# Substitutions in an antibody Fv against a Lactobacillus rhodanese domain-containing protein

The target was a rhodanese domain-containing protein from Lactobacillus: MHKISTKTLKKILLDNPNIHLIDVRTPIEFAFGHVPESINFPVEEINQFNFPKDDKYYFICHAGSRAKHACNQLQKRGYTNITHVTDGFSSWNGEVESGF

The starting Fv, with its heavy chain (HC) and light chain (LC) each numbered sequentially, was: VH: DVQLQESGPSLVKPSQTLSLTCSVTGDSITEDLWSWIRKFPGNRLEYMGYVFYTGKAYYNPSLKSRISITRDTSKNQYYLDLNSVTTEDTATYYCANGVGEYWGQGTLVTVSA VL: DIVLTQSPATLSVTPGNSVSLSCRASQSVGLMLHWYQQKSHESPRLLIKYVDKLESGIPSRFRGRGRGTRFRLSINSVETEDFGMYFCQQDRTIPPTFGGGTKLEIK

Co-folded model of the target and the binder:
Amino acid sequence: MHKISTKTLKKILLDNPNIHLIDVRTPIEFAFGHVPESINFPVEEINQFNFPKDDKYYFICHAGSRAKHACNQLQKRGYTNITHVTDGFSSWNGEVESGF
Amino acid sequence: DVQLQESGPSLVKPSQTLSLTCSVTGDSITEDLWSWIRKFPGNRLEYMGYVFYTGKAYYNPSLKSRISITRDTSKNQYYLDLNSVTTEDTATYYCANGVGEYWGQGTLVTVSA
Amino acid sequence: DIVLTQSPATLSVTPGNSVSLSCRASQSVGLMLHWYQQKSHESPRLLIKYVDKLESGIPSRFRGRGRGTRFRLSINSVETEDFGMYFCQQDRTIPPTFGGGTKLEIK
Repeated sequence: MHKISTKTLKKILLDNPNIHLIDVRTPIEFAFGHVPESINFPVEEINQFNFPKDDKYYFICHAGSRAKHACNQLQKRGYTNITHVTDGFSSWNGEVESGF
Repeated sequence: DVQLQESGPSLVKPSQTLSLTCSVTGDSITEDLWSWIRKFPGNRLEYMGYVFYTGKAYYNPSLKSRISITRDTSKNQYYLDLNSVTTEDTATYYCANGVGEYWGQGTLVTVSA
Repeated sequence: DIVLTQSPATLSVTPGNSVSLSCRASQSVGLMLHWYQQKSHESPRLLIKYVDKLESGIPSRFRGRGRGTRFRLSINSVETEDFGMYFCQQDRTIPPTFGGGTKLEIK
């Protein structure tokens, strides 16, 4: 499992805005503000995550702990290209989108 | 160890603004979502809105033009303002944290001429 | 808005017996469904979050199950302190909404 900061995530998004960024916060948290083009998939429902296993995924939450849990769960299920955004949305200073 | 306490008037006249304060002790209000919820006569609960840990607020669309939720992080308090009240706004008002682990004791506000 | 319909409205039970309370959502809320208890003159108390996660300090006789649109709260061997109102609440969509409640009372 790879680890990055929100600073590094911001640079990656400038280079490739089409990455798979998964926000594991609650739907309410997501609706209030999230990284543009991220997908909400609450950590409580992570067992239902069935996206292709060979793609690259980045996981973000509020402060890092929920995303770490999601990454660990998916690693056990055979996902091999997983990146944990360790400092979370609380440290995000880039563009913010609201809504679902 | 976290405690919430509502304060404000128990009686408000129609057309006035209802203003309540929630004082939080035992945790910083910058680290959670903080909400206002009300219970009408007849046991109906309504989620009024909350303030996000960034300071942005969400309001139930049914209240959007009348409601304001703000906070003062230096006092560890957050606030409800509900404008243009009617007798239909008579309810017990609660403050609570986001997932509802901690609630204030509630304050009954009666709107009556 | 997602409407949560609780049934029955009132449930009378003799202490020691078991009960099951129903909550139905007008559209899927996934696992974003929570249960509260409210006794007379008290604030609501979170019992169960995310369908089946028992809150700290809540007795194991309380159990939640369900997903999507159909949810149940079970109480094994009801005790006298269990009487009061029970509400389900969803936060899958905005606004969060509560059910109309089930009153659990002594038979």

All structures and binding effects described here were predicted by computation, and none were measured.

Variant 1. HC Y53R, in CDR-H2, was predicted to be harmful relative to the starting design. It exchanged an aromatic ring for a long, positively charged side chain. Neither design could be placed reliably on the target, so no contacts could explain the difference, and the starting design remained the running best.

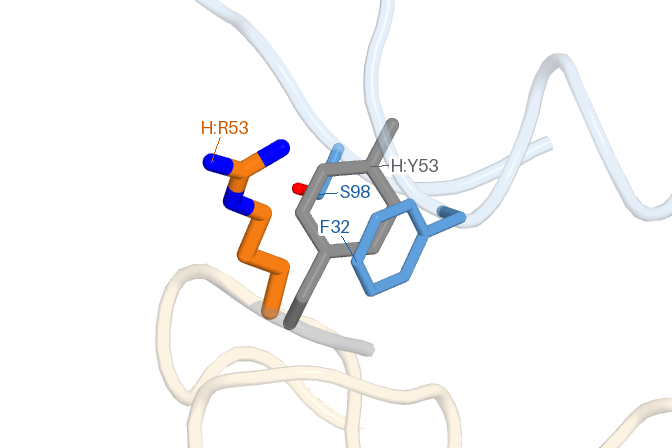
HC Y53R near target F32 and S98, with the old binder laid onto the new pose, the old side chain in gray, the new one in orange and target residues in blue. The close-ups each come from a single predicted structure, whose polar contacts are dashed; the text follows the consensus of the predictions, so the two can differ.

Variant 2. LC R92M, in CDR-L3, was predicted to be harmful too. Methionine kept much of arginine's length and flexibility while removing its charge. The binding geometry was uncertain before and after, leaving the cause open, and arginine was retained.

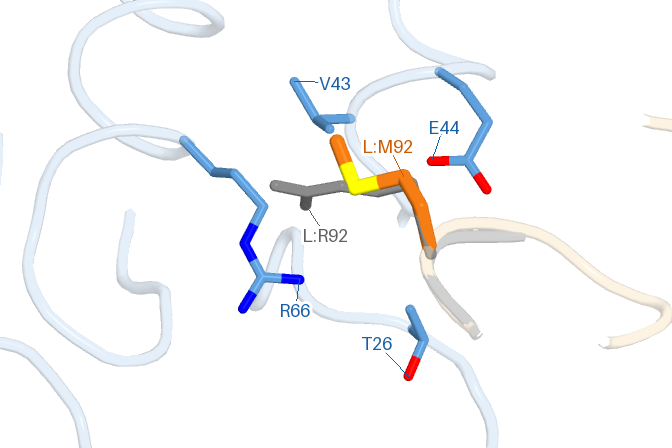
LC R92M with target T26, V43, E44 and R66, the old binder superimposed on the new pose.

Variant 3. For LC R92G, the predicted effect was again harmful. Glycine removes the side chain and generally makes a loop more flexible, but without a dependable model of the complex, neither effect could be tied to the result. The substitution was dropped.

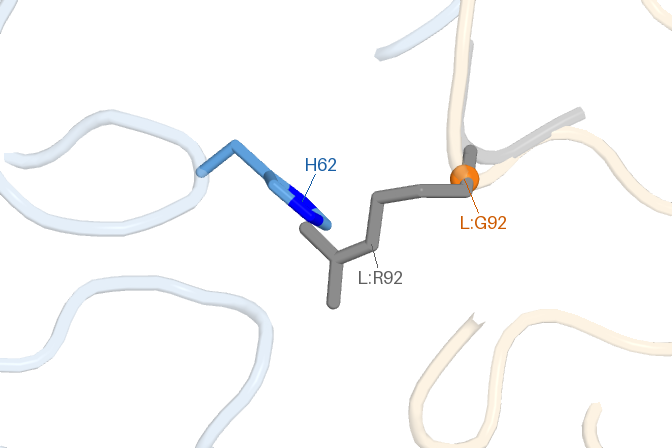
LC R92G with target H62, the old binder overlaid on the new pose.

Variant 4. LC I94W, further along CDR-L3, was predicted to be harmful and was not kept. The position stayed hydrophobic, with a large, flat ring system replacing a compact branched group. The added bulk did not give the Fv a well-defined place on the target.

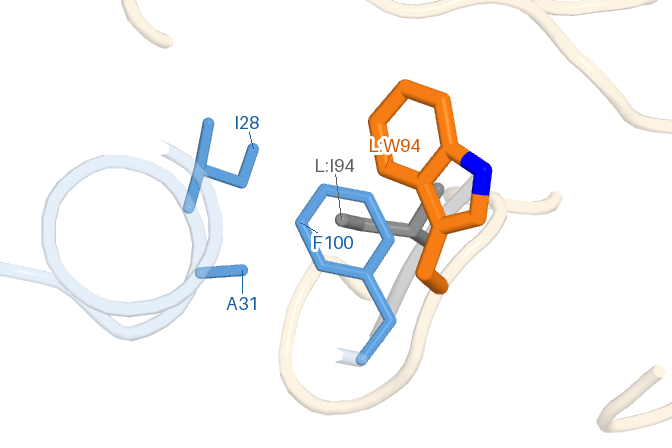
LC I94W with target I28, A31 and F100.

Variant 5. The prediction for LC R92V was a harmful change. Valine offered a short, branched, nonpolar side chain in place of arginine. The Fv's placement remained unresolved, so there was no structural explanation, and the starting design stood.

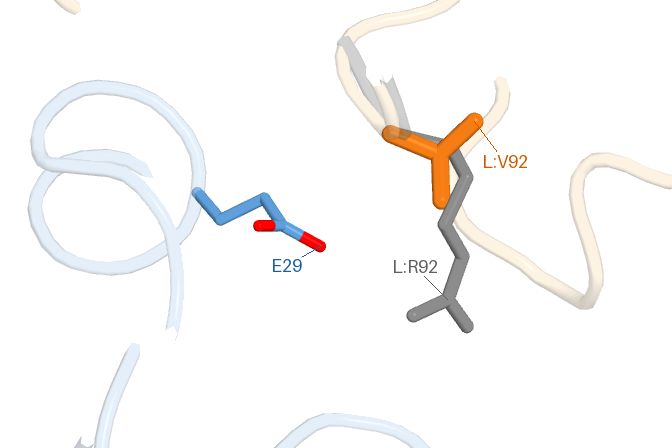
LC R92V with target E29, the old binder laid onto the new pose.

Variant 6. LC R92K was also predicted to be harmful. Lysine preserved the positive charge, which suggested that charge alone did not account for the preference for arginine. The modelled complex was too uncertain to say more, and the running best was unchanged.

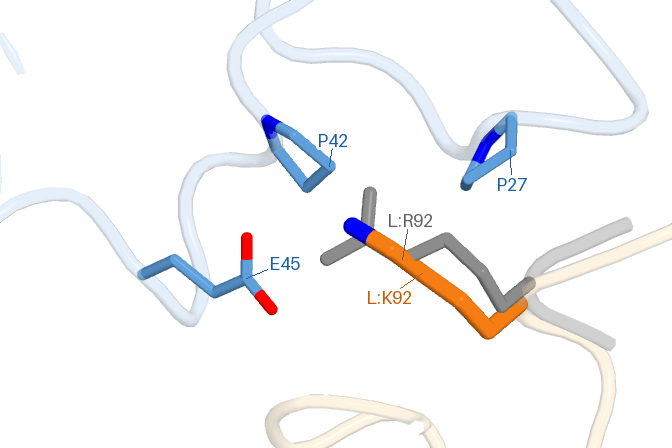
LC R92K with target P27, P42 and E45.

Variant 7. LC I94L was predicted to be very helpful and became the running best. Where the isoleucine design had no reliable placement, this one settled into a defined orientation, with LC L94 packed against target I28 and F100. Leucine and isoleucine are equal in size, but leucine branches one carbon further from the backbone. That shape probably fitted these two nonpolar residues better. Taken with the tryptophan result, it suggested that being hydrophobic was not enough here.

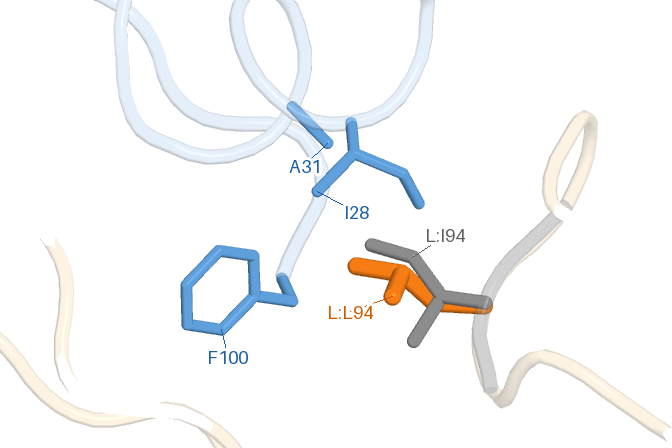
LC I94L with target I28, A31 and F100.

Variant 8. LC Y50R, in CDR-L2, was predicted to be very harmful to the new running best. The tyrosine had rested against target E44, and with arginine the complex lost its defined arrangement. A positive charge beside a glutamate might seem attractive, but a salt bridge needs suitable geometry and must repay the cost of displacing water. The flat ring may have provided packing that arginine could not, and it was kept.

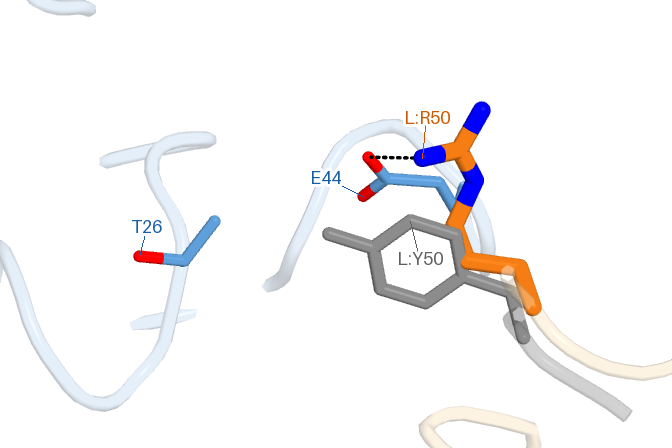
LC Y50R with target T26 and E44.

Variant 9. HC A57W, in CDR-H2, was predicted to be harmless, leaving the design about level with the running best. Alanine had only grazed target F32 and F100, and tryptophan did no more despite its size. The larger side chain was apparently accommodated without adding useful packing. With no gain, alanine stayed.

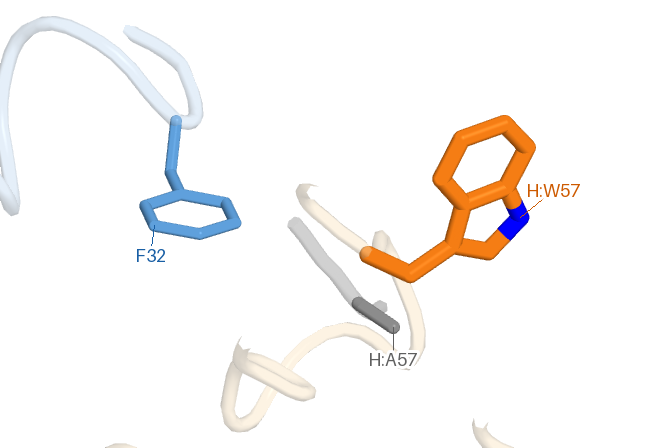
HC A57W with target F32.

Variant 10. HC F52I, in the same loop, had a very harmful predicted effect and was discarded. The phenylalanine had packed against target E29 and F32, whereas the isoleucine variant could no longer be positioned with confidence. Both side chains are hydrophobic, so the loss probably reflected the reach and broad face of the ring, which suit an aromatic partner such as target F32.

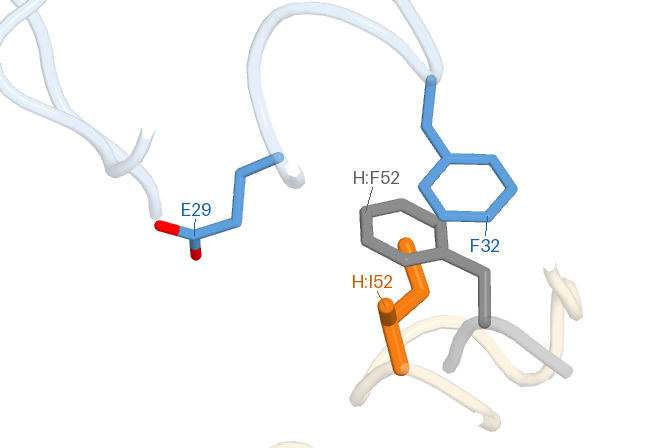
HC F52I with target E29 and F32.

Variant 11. LC R92K, now in a design carrying LC L94, was once more predicted to be harmful. This time the contacts offered a reason. Arginine had formed a salt bridge with target E45 and also lain against target P27, while lysine kept only the salt bridge. Arginine's flat guanidinium group probably supplied packing surface as well as charge, and LC R92 remained.

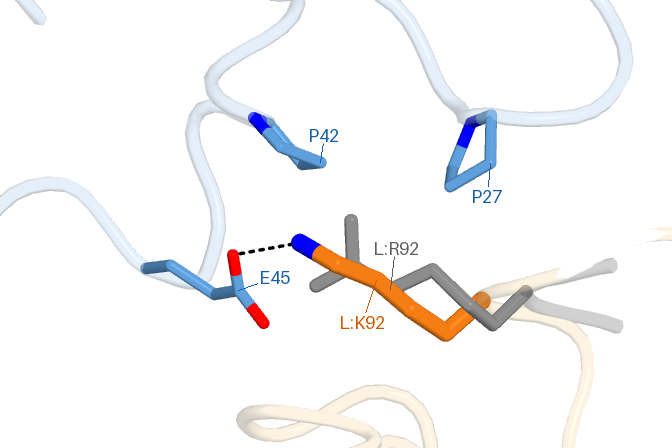
LC R92K with target P27, P42 and E45.

Variant 12. Reversing a CDR-H2 charge with HC K56E was predicted to be harmful. Lysine had made a hydrogen bond to the backbone of target F32 and packed against target F32 and F100. Glutamate merely brushed F32. It is shorter and, when charged, cannot donate a hydrogen bond to a backbone carbonyl, so the lost reach and bonding may both have mattered. Lysine was retained.

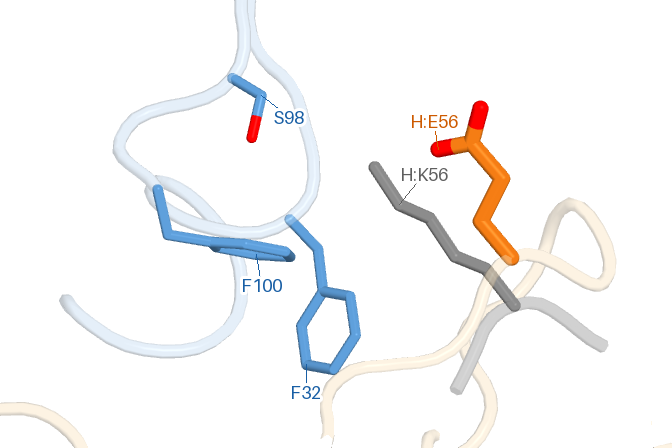
HC K56E with target F32, S98 and F100.

Variant 13. LC L94Q was predicted to be very harmful. Leucine had sat against target I28 and F100, but with glutamine the Fv's placement became uncertain again. Although the two are of broadly similar size, a polar amide would probably find few hydrogen-bond partners on this nonpolar patch. The four residues tried here pointed to a need for both hydrophobicity and a particular shape, and leucine stayed.

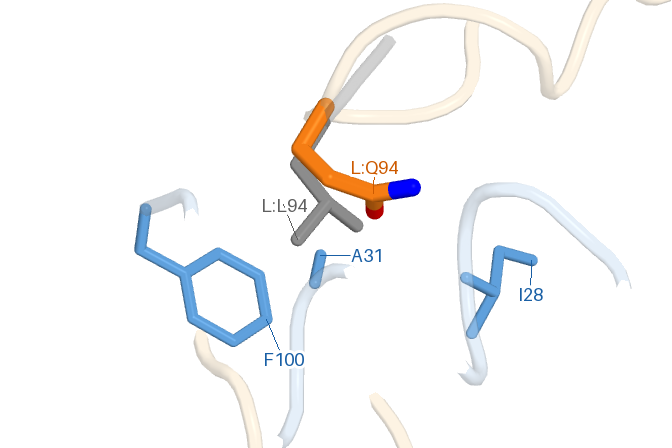
LC L94Q with target I28, A31 and F100.

Variant 14. HC A57I was predicted to be helpful and joined LC I94L in the running best. Like alanine and tryptophan, isoleucine made only glancing contact with target F32 and F100, so the contacts did not explain the gain. Its branching next to the backbone, which the other two lack, might have steadied CDR-H2, but that was conjecture.

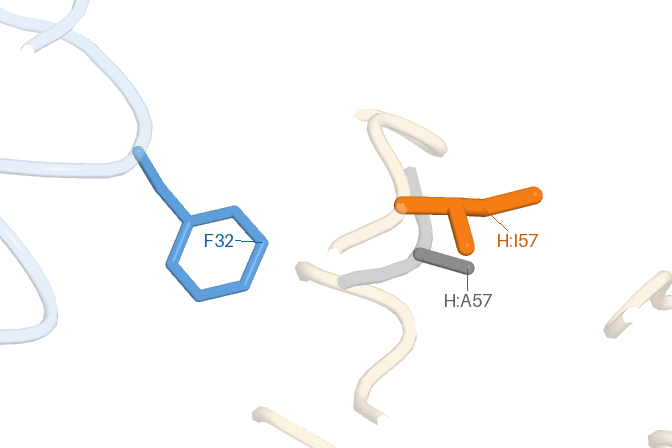
HC A57I with target F32.

Variant 15. HC Y53R, this time alongside LC I94L and HC A57I, was predicted to be helpful and was carried forward. Tyrosine had hydrogen-bonded to target R25, E29 and H62 and packed against H62. Arginine kept both interactions with H62 and formed a salt bridge with E29, although it brought a positive charge close to that of target R25. The salt bridge presumably outweighed the repulsion. The same substitution had been harmful in the prediction for variant 1, perhaps because it paid off only once the rest of the Fv held it near E29.

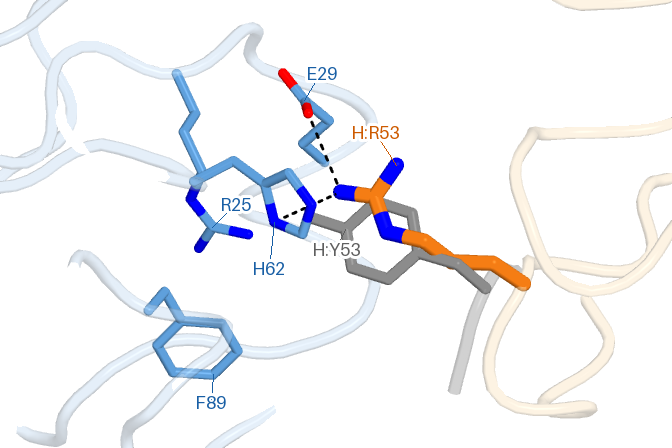
HC Y53R with target R25, E29, H62 and F89.

The best design overall combined HC Y53R/A57I with LC I94L. It was predicted to be far better than the start and had a confidently modelled interface.

Its sequence was: VH: DVQLQESGPSLVKPSQTLSLTCSVTGDSITEDLWSWIRKFPGNRLEYMGYVFRTGKIYYNPSLKSRISITRDTSKNQYYLDLNSVTTEDTATYYCANGVGEYWGQGTLVTVSA VL: DIVLTQSPATLSVTPGNSVSLSCRASQSVGLMLHWYQQKSHESPRLLIKYVDKLESGIPSRFRGRGRGTRFRLSINSVETEDFGMYFCQQDRTLPPTFGGGTKLEIK

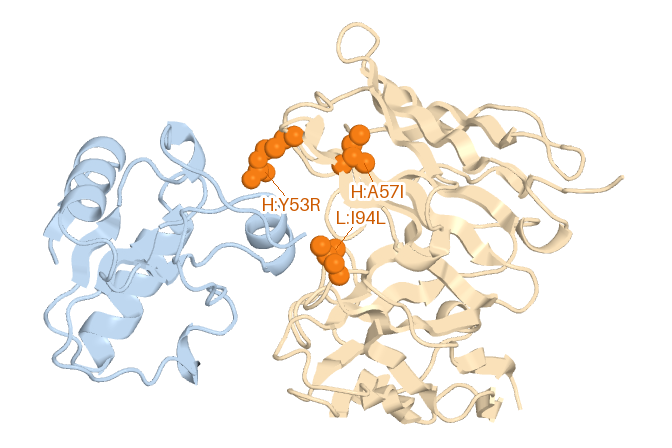
The whole final complex, with the target in pale blue, the binder in pale orange and the side chains that differ from the start as orange spheres.

The predictions favored, above all, well-fitted nonpolar packing against target I28, F32 and F100. Leucine at LC 94 covered I28 and F100, and was preferred over isoleucine, tryptophan and glutamine. HC 52 favored an aromatic ring against target E29 and F32, and HC 56 favored lysine's long side chain against F32 and F100, although its backbone hydrogen bond was not seen in the final model. At the fringe of this patch, HC 57 did best with isoleucine, for unclear reasons. HC L33, Y50 and Y58 also met target F32, and LC D91 met target I28, but these positions were never varied.

Near the target's glutamates, the predictions favored positive charge only at particular positions. Arginine at HC 53 paired with target E29 once the interface was established, and arginine at LC 92 paired with target E45, which the untested LC L31 and M32 also contacted. Beside target E44, tyrosine was preferred at LC 50. The changes to avoid, by these predictions, were giving up the rings at HC 52 and LC 50, making LC 94 polar or bulky, making HC 56 acidic, and replacing LC R92, even with lysine.